Substitutions at the interface between a nanobody and OmpA

A tyrosine, with its broad aromatic face and hydrogen-bonding hydroxyl, projects from a helix of OmpA, an outer membrane protein of Pseudomonadota. This tyrosine and the neighbouring loops formed the site for a designed nanobody. All structures and binding effects described here were computed, and none has been tested by experiment.

Target sequence: MNGAVLVLLAGIVAFLQHPAPDRVVLLPAPDGSVGKVIVSTAGGEKEIAQAYATAAVTPGGGVQSGSAAETEVATRYADVLQARPRRPASYLLYFQNDSDQLTDASQATLEALKQDVASRPVPEILVIGHTDLVGSSDYNDNLSLQRAQVIAGMLQQLGVQPKSLEVTGRGMREPLVPTANGVEEPRNRRVEVSVR

Starting nanobody sequence: QVQLVQSGGGLVQAGGSLRLSCAASVRIFSDNSMGWYRQAPGKQRELVADIQSDGKTTYADSGKGRFTISRDNAKNTVYLQMNRLKPEDTAVYYCHANPSRFDSEAAWGQGTQVTVSS

The predicted pose of the binder on its target:
């Protein structure tokens, strides 16, 4: 009897066949809510309505309820969990002064970003440059794009291979930290990398 | 290393003209947008005019039609010609070079006083 395991997120029902026998596992939504599932066979039926509750089809065709540890679910059903859409992530990168090198903190962020992209089956990347509010809007539109292009080049040199890579500059229009015009703010002089 | 050296400024009667100069190193002049901010007492600093290395200019409304920014490649110098000056133009004028993609801060000149008497 080849089993299928049902995995639910936010009320979504899925059967998992690998590596366990036939079983349904009810997963909580990200907000902690759970739905309910009725598993029916010719030999019986069971309702499960609690996070990580299980219902398994017995060799005799009946249904047996139980529970699974969260760690067991994460390891045992990794294939199904990895097939669901990943949440977008955003990374902020900063250059050292008068240098095309990233700060030490941004080097660590870049490594985390590279690992995140590698973990996604069909990664899409948007690289967004930003400036502070010093200088004209037109100049800052070009400057922000140039900074984004430098980061995009670094991603390519590191072997990051997304499905798509878009590069844009937002100039001074989206400050992270609000300031008056003409005020330098290092926290606004950044490149944002969005991974989805 | 950034070096911006301002000259010009001073006292002039309303309706008069002044020309401000800002000399830059070859790197700054070639790579950066340069321009002028001004700050009157008790006011926030404001952009006056900006000129990019390709010659594209931007002007604040307060000086549009009266002020002209220009560049002289032979002298690595940017000029601000201010005509029909008004008492409201009285301020300290600062030359600046905008940050390049690799610089994290703008470069600023020392400042020069412009005073317009009525």
């Amino acid at each position: 009897m080849n089993g299928a395991v049902l995995v639910l997120l936010a009320g979504i029902v899925a059967f998992l066949q690998h590596p366990a026998p036939d079983r349904v596992v009810l997963l909580p939504a990200p907000d902690g809510s759970v739905g309910k599932v009725i598993v029916s066979t010719a030999g019986g039926e069971k309702e499960i309505a609690q996070a990580y509750a299980t219902a398994a089809v017995t060799p005799g065709g009946g249904v047996q309820s139980g529970s699974a540890a969260e760690t067991e679910v994460a390891t045992r059903y990794a294939d199904v969990l990895q097939a669901r859409p990943r949440r977008p992530a955003s990374y902020l990168l900063y250059f050292q002064n008068d240098s095309d090198q990233l700060t030490d903190a941004s080097q660590a962020t870049l490594e985390a970003l590279k690992q995140d992209v590698a973990s996604r089956p069909v990664p899409e990347i948007l690289v967004i440059g930003h400036t502070d509010l010093v200088g004209s809007s037109d100049y800052n539109d070009n400057l922000s794009l140039q900074r984004a292009q430098v980061i995009a080049g670094m991603l390519q040199q590191l072997g990051v291979q997304p499905k798509s890579l878009e590069v844009t500059g937002r100039g001074m229009r989206e400050p992270l930290v609000p300031t008056a015009n003409g005020v330098e703010e290092p926290r606004n002089r950044r490149v944002e990398v969005s991974v989805r | 290393q950034v070096q911006l050296v301002q000259s010009g400024g001073g006292l002039v009667q309303a309706g008069g003209s002044l020309r401000l100069s800002c000399a830059a190193s070859v790197r700054i002049f070639s790579d950066n947008s340069m321009g002028w901010y001004r700050q009157a007492p008790g006011k926030q600093r404001e952009l006056v005019a900006d000129i990019q290395s390709d010659g594209k200019t931007t002007y604040a409304d307060s000086g549009k039609g009266r002020f002209t920014i220009s560049r002289d490649n032979a002298k690595n110098t940017v000029y601000l010609q201010m005509n029909r000056l008004k008492p409201e133009d009285t301020a300290v004028y600062y030359c600046h070079a905008n940050p390049s993609r690799f610089d994290s801060e703008a470069a600023w000149g020392q400042g020069t006083q412009v005073t317009v008497s009525s």

Residues are numbered sequentially along each chain, without an antibody numbering scheme. In the starting model, the binder's Ser33, Gln52 and Asn98 gathered around that tyrosine, the target's Tyr139. The binder's framework met the target loop containing Gly135 and Ser136, while CDR3 reached toward the target's Asn97, Asp98, Ser99 and Asp100. Every substitution below was made in the binder.

1. Thr58Asn in CDR2 and Ser100Thr in CDR3 lowered predicted affinity. Thr58 had rested against the target's Ser136, and the backbone of Ser100 had hydrogen-bonded to the target's Arg147. The variant could not be placed reliably on OmpA, so the fate of these contacts was unknown, and the starting design was kept.

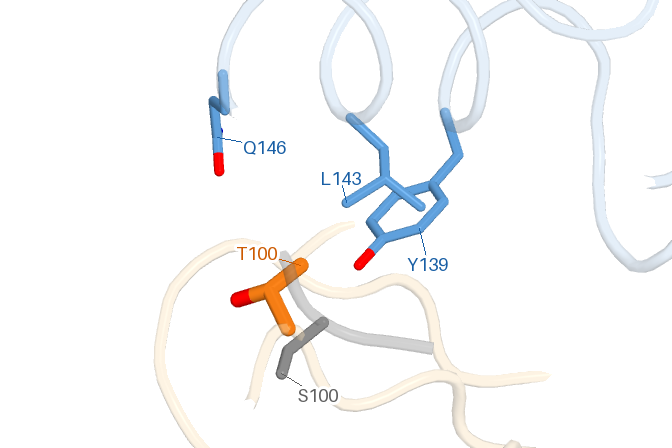
Ser100Thr laid onto the earlier design's pose near target Tyr139, Leu143 and Gln146, with the old side chain gray, the new one orange and target residues blue. Here and below, any dashes link polar atoms that lie close in one sampled model; a bond that most other predictions lack is treated as absent in the text.

2. With Asp103Ser and Ser104Lys, both in CDR3, predicted affinity fell. The first removed a negative charge near the target's Asp98, but the second replaced a serine that hydrogen-bonded to the target's Asn97 and, through its backbone, Arg189. A long, positive lysine may have fitted poorly there, although the model was too uncertain to show this.

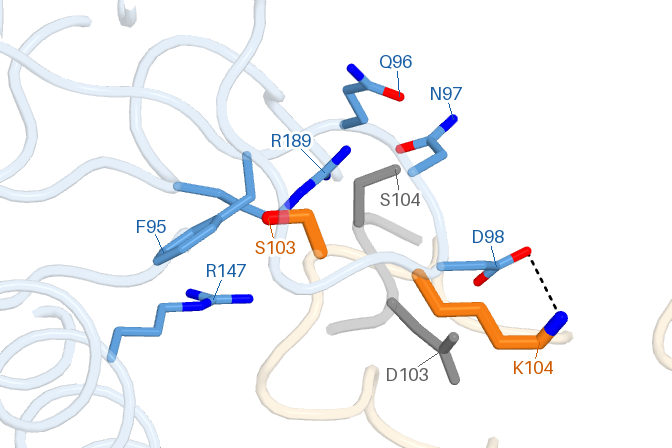
Ser104Lys and Asp103Ser near target Asn97, Asp98, Arg147 and Arg189.

3. Ser33Ala in CDR1, with Ser100Pro and Glu105Gly in CDR3, left predicted affinity essentially unchanged. Alanine still lay against the target's Tyr139. Proline lost the backbone hydrogen bond to the target's Arg147, but the binder's Arg101 gained one, and Gly105, like the glutamate, made little contact. Gains and losses seemed to balance, and the starting design remained.

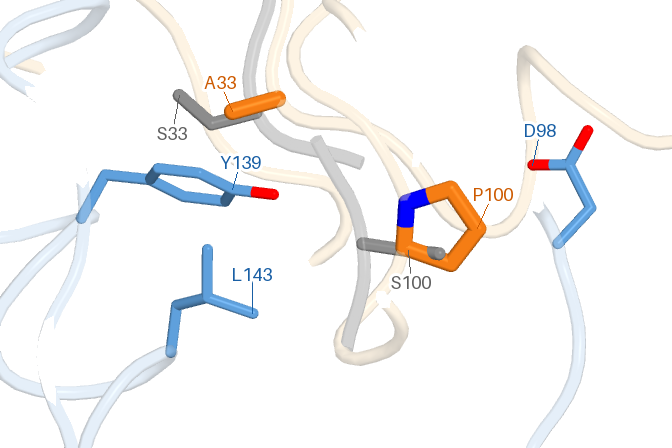
Ser100Pro and Ser33Ala with target Asp98, Tyr139 and Leu143.

4. Predicted affinity dropped with the CDR3 pair Asn98Val and Ser104Met. Asn98 had lain against the target's Tyr139, and Ser104 had bonded to the target's Asn97. Neither new side chain could offer comparable hydrogen bonding, a possible explanation that the unresolved binding geometry left open.

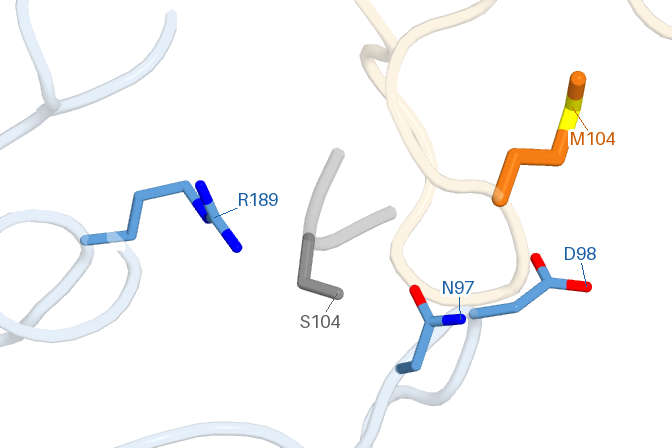
Ser104Met laid onto the earlier design's pose beside target Asn97, Asp98 and Arg189.

5. Asn98His and Asp103Gly raised predicted affinity. Histidine kept the contact with the target's Tyr139, added one with its Val134 and hydrogen-bonded to that valine's backbone, as suits a ring that is both flat and polar. Glycine removed the negative charge beside the target's Asp98. Some CDR3 backbone bonds were lost, while the binder's Phe102 gained contact with the target's Phe95 and Val150. Either substitution could have contributed, and both were carried forward in the best design so far.

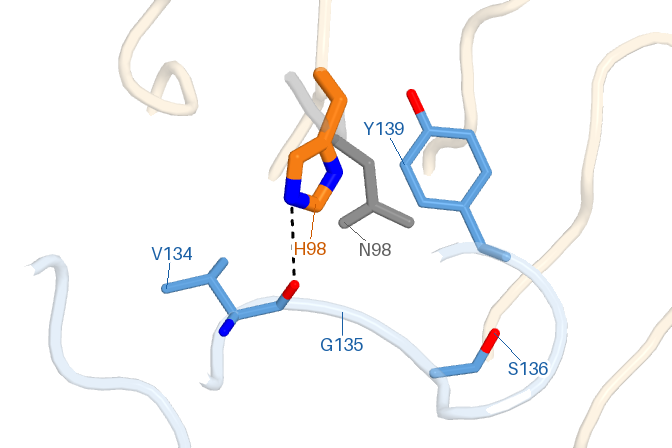
Asn98His beside target Val134, Gly135, Ser136 and Tyr139.

6. Combining Asp31Asn in CDR1 with Ser100Arg brought predicted affinity down. Asp31 had bonded to the target's Tyr139 only through its backbone, and Ser100 no longer made any persistent contact. No dependable complex emerged, and the earlier contacts did not explain the decline.

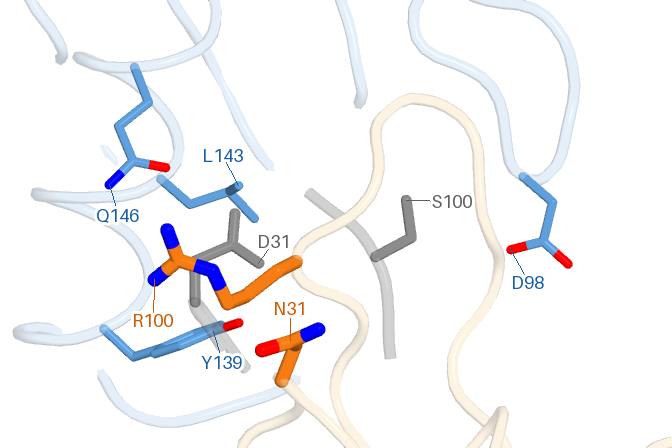
Ser100Arg and Asp31Asn near target Asp98, Tyr139, Leu143 and Gln146.

7. His98Arg and Phe102Glu reduced predicted affinity. The first removed the ring lying against the target's Val134 and Tyr139. The second put a carboxylate where phenylalanine had met the target's nonpolar Phe95 and Val150, close to its acidic Asp100. Both were plausible mismatches, but the variant's position on the target was uncertain.

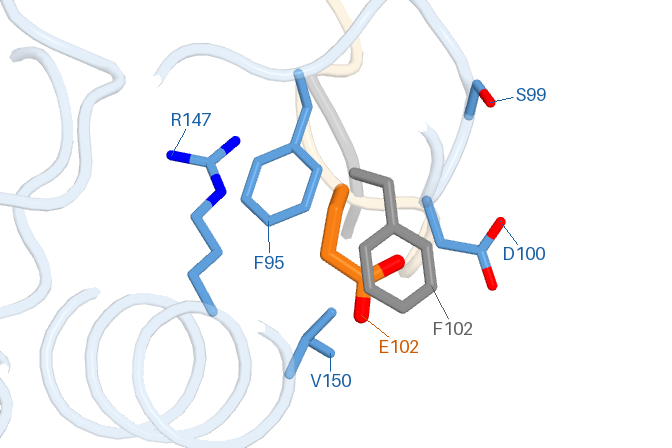
Phe102Glu among target Phe95, Ser99, Asp100, Arg147 and Val150.

8. Predicted affinity fell sharply with Phe102Leu and Gly103Asp. Leucine preserved a nonpolar side chain at the position facing the target's Phe95 and Val150, whereas aspartate restored the charge that had earlier sat near the target's Asp98. Repulsion was thus a possible cause, though no trustworthy model of the complex supported it.

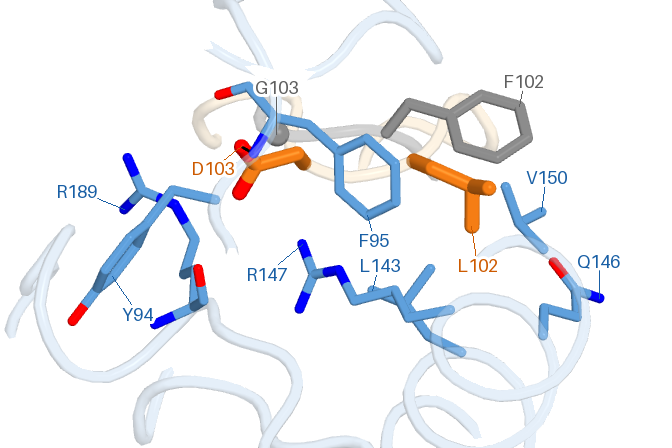
Phe102Leu and Gly103Asp near target Phe95, Leu143, Arg147, Val150 and Arg189.

9. Arg101Leu and Ala106Val, both in CDR3, made no clear difference to predicted affinity. Where arginine had only grazed the target's Arg147, leucine settled against its Leu143, Gln146 and Arg147. Valine added contact with the target's Val134 and kept the backbone bond to its Glu184, while the binder's Asp31 lost its bond to the target's Tyr139. The added packing brought no evident benefit, and neither substitution was retained.

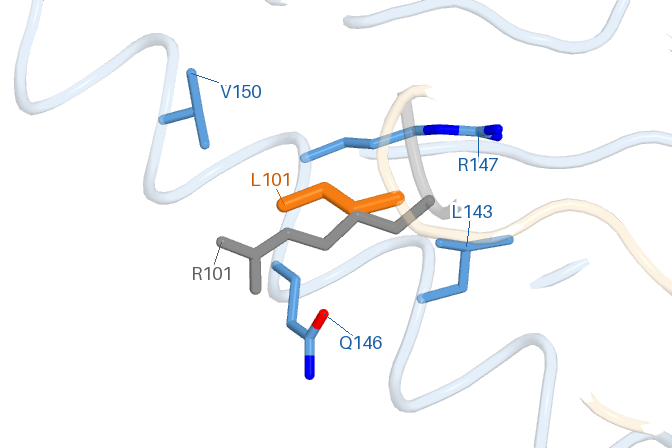
Arg101Leu against target Leu143, Gln146, Arg147 and Val150.

10. With Phe102Leu and Glu105Arg, predicted affinity rose. Glu105 had sat near the like-charged Glu184 of the target, whereas arginine formed a salt bridge with the target's Asp98. Leucine kept contact with the target's Phe95 and Val150, and its backbone bonded to the target's Asp100 and Arg147. The binder's Gly103 also gained backbone bonds to the target's Asp98 and Ser99. The tolerance of leucine here suggested that Asp103 had been the liability in variant 8. This became the best design so far.

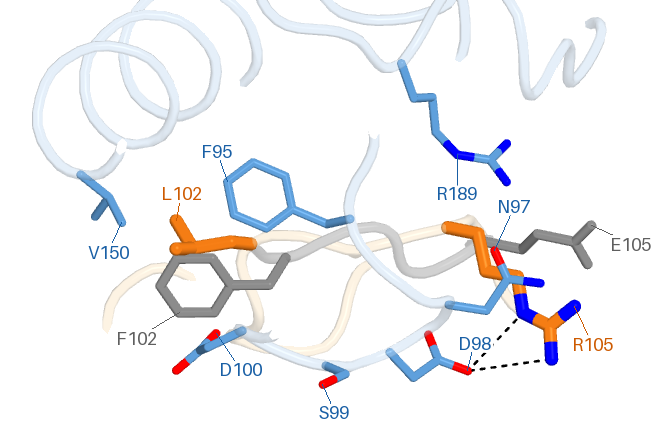
Phe102Leu and Glu105Arg with target Phe95, Asn97, Asp98, Asp100 and Val150.

11. Asn32Tyr in CDR1, together with Leu102Val and Arg105Pro, caused a large fall in predicted affinity. Tyrosine added bulk at the edge of the target's Tyr139, valine shortened the side chain reaching toward its Phe95 and Val150, and proline could not bridge to its Asp98. With no credible bound arrangement, the loss could not be apportioned among them.

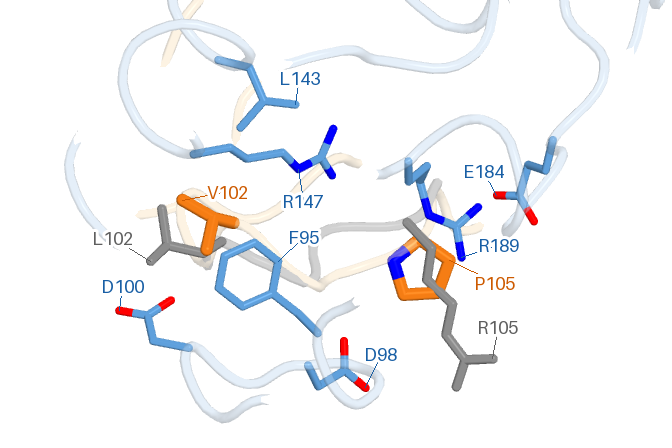
Leu102Val and Arg105Pro near target Phe95, Asp98, Asp100, Arg147 and Arg189.

12. Arg101Tyr and Arg105Gly lowered predicted affinity. Tyrosine lay against the target's Asp98 and Ser99, much as Arg101 had come to do. Glycine, however, gave up the salt bridge with the target's Asp98 and the packing against its Asn97. That loss was the likelier cause, although both substitutions removed positive charge beside an acidic loop.

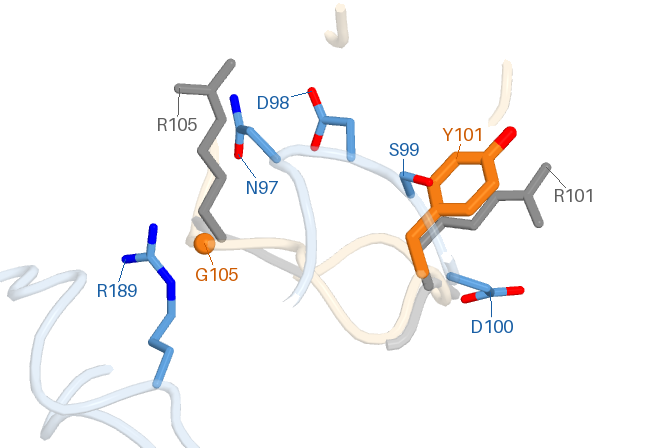
Arg101Tyr and Arg105Gly beside target Asn97, Asp98, Ser99 and Asp100.

13. Predicted affinity increased with Asn32Asp, Gln52Leu in CDR2 and Arg101Ser. Asp32 remained peripheral, and Leu52 presented a nonpolar surface to the ring of the target's Tyr139. Ser101 kept the arginine's contacts and added a hydrogen bond to the backbone of the target's Ser99. Elsewhere, the binder's Ser104 gained a bond to the target's Tyr139, while its His98 lost the one to the target's Val134. All three substitutions entered the best design so far, their separate effects unknown.

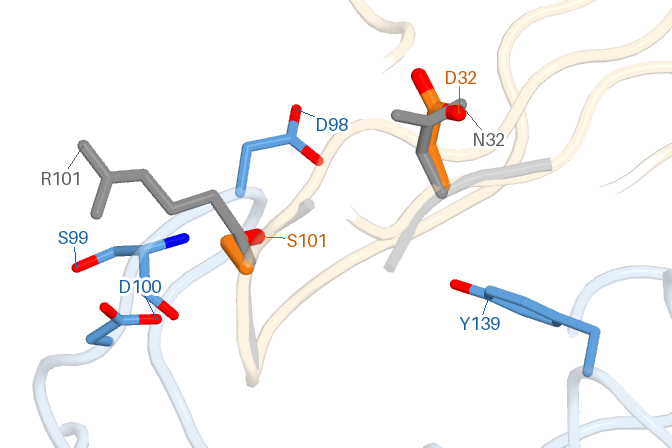
Arg101Ser and Asn32Asp with target Asp98, Ser99, Asp100 and Tyr139.

14. Ser33Pro and Ser104Thr sent predicted affinity steeply down. Proline still touched the target's Tyr139, but threonine lost the serine's hydrogen bond to it. Despite some new framework and CDR2 contacts, the binder's Ser101 lost its packing against the target's Asp98 and Ser99, and its Leu102 left the target's Phe95. The extra methyl group may have displaced CDR3, though an effect of the proline could not be excluded.

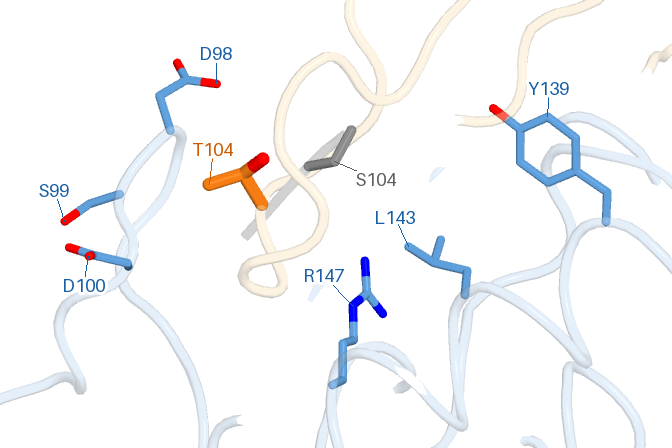
Ser104Thr among target Asp98, Ser99, Tyr139, Leu143 and Arg147.

15. Asp31Ile and Thr58Ser produced a rise in predicted affinity. Neither residue at position 31 made lasting contact with OmpA, Ser58 only brushed the target's Ser136 where threonine had rested against it, and the binder's Ala106 lost its packing against the target's Glu184. The contacts did not account for the gain. Both substitutions were kept.

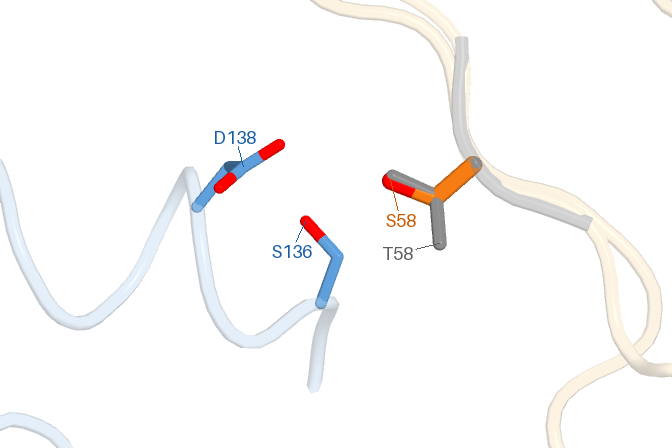
Thr58Ser near target Ser136 and Asp138.

Variant 15 was the best design overall, with a confidently modelled interface and a predicted affinity far above that of the start. It carried Asp31Ile, Asn32Asp, Gln52Leu, Thr58Ser, Asn98His, Arg101Ser, Phe102Leu, Asp103Gly and Glu105Arg.

Final nanobody sequence: QVQLVQSGGGLVQAGGSLRLSCAASVRIFSIDSMGWYRQAPGKQRELVADILSDGKTSYADSGKGRFTISRDNAKNTVYLQMNRLKPEDTAVYYCHAHPSSLGSRAAWGQGTQVTVSS

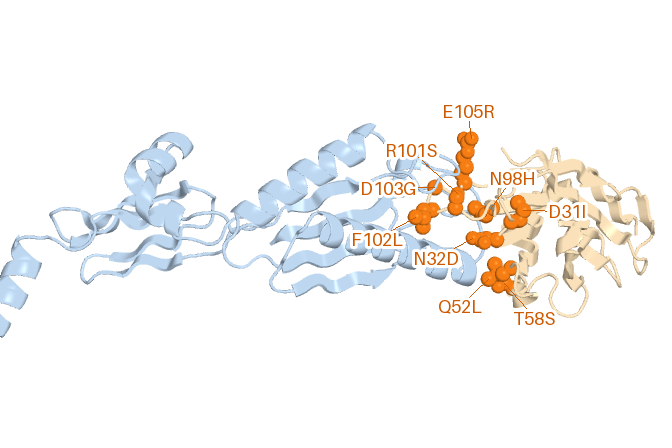
The final complex, with the target pale blue, the binder pale orange and side chains that differ from the start as orange spheres.

The predictions favored a binder that surrounded the target's Tyr139 with Asp32, a small residue at 33, Leu52, a histidine ring at 98 and a hydrogen bond from Ser104. Along the target's acidic loop, they favored a small polar residue at binder position 101, glycine at 103 and arginine at 105 to pair with Asp98, with nonpolar leucine at 102 reaching the target's Phe95 and Val150. The binder's unchanged Tyr37, Asp50, Lys56 and Trp108 supplied polar bonds to the target's Gly135, Ser136, Asp138 and Glu184, respectively. Because substitutions were always combined, these preferences remain inferences. On the same basis, the predictions argued against an acidic residue at binder position 102 or 103, against losing Arg105, and against anything larger than serine at 104.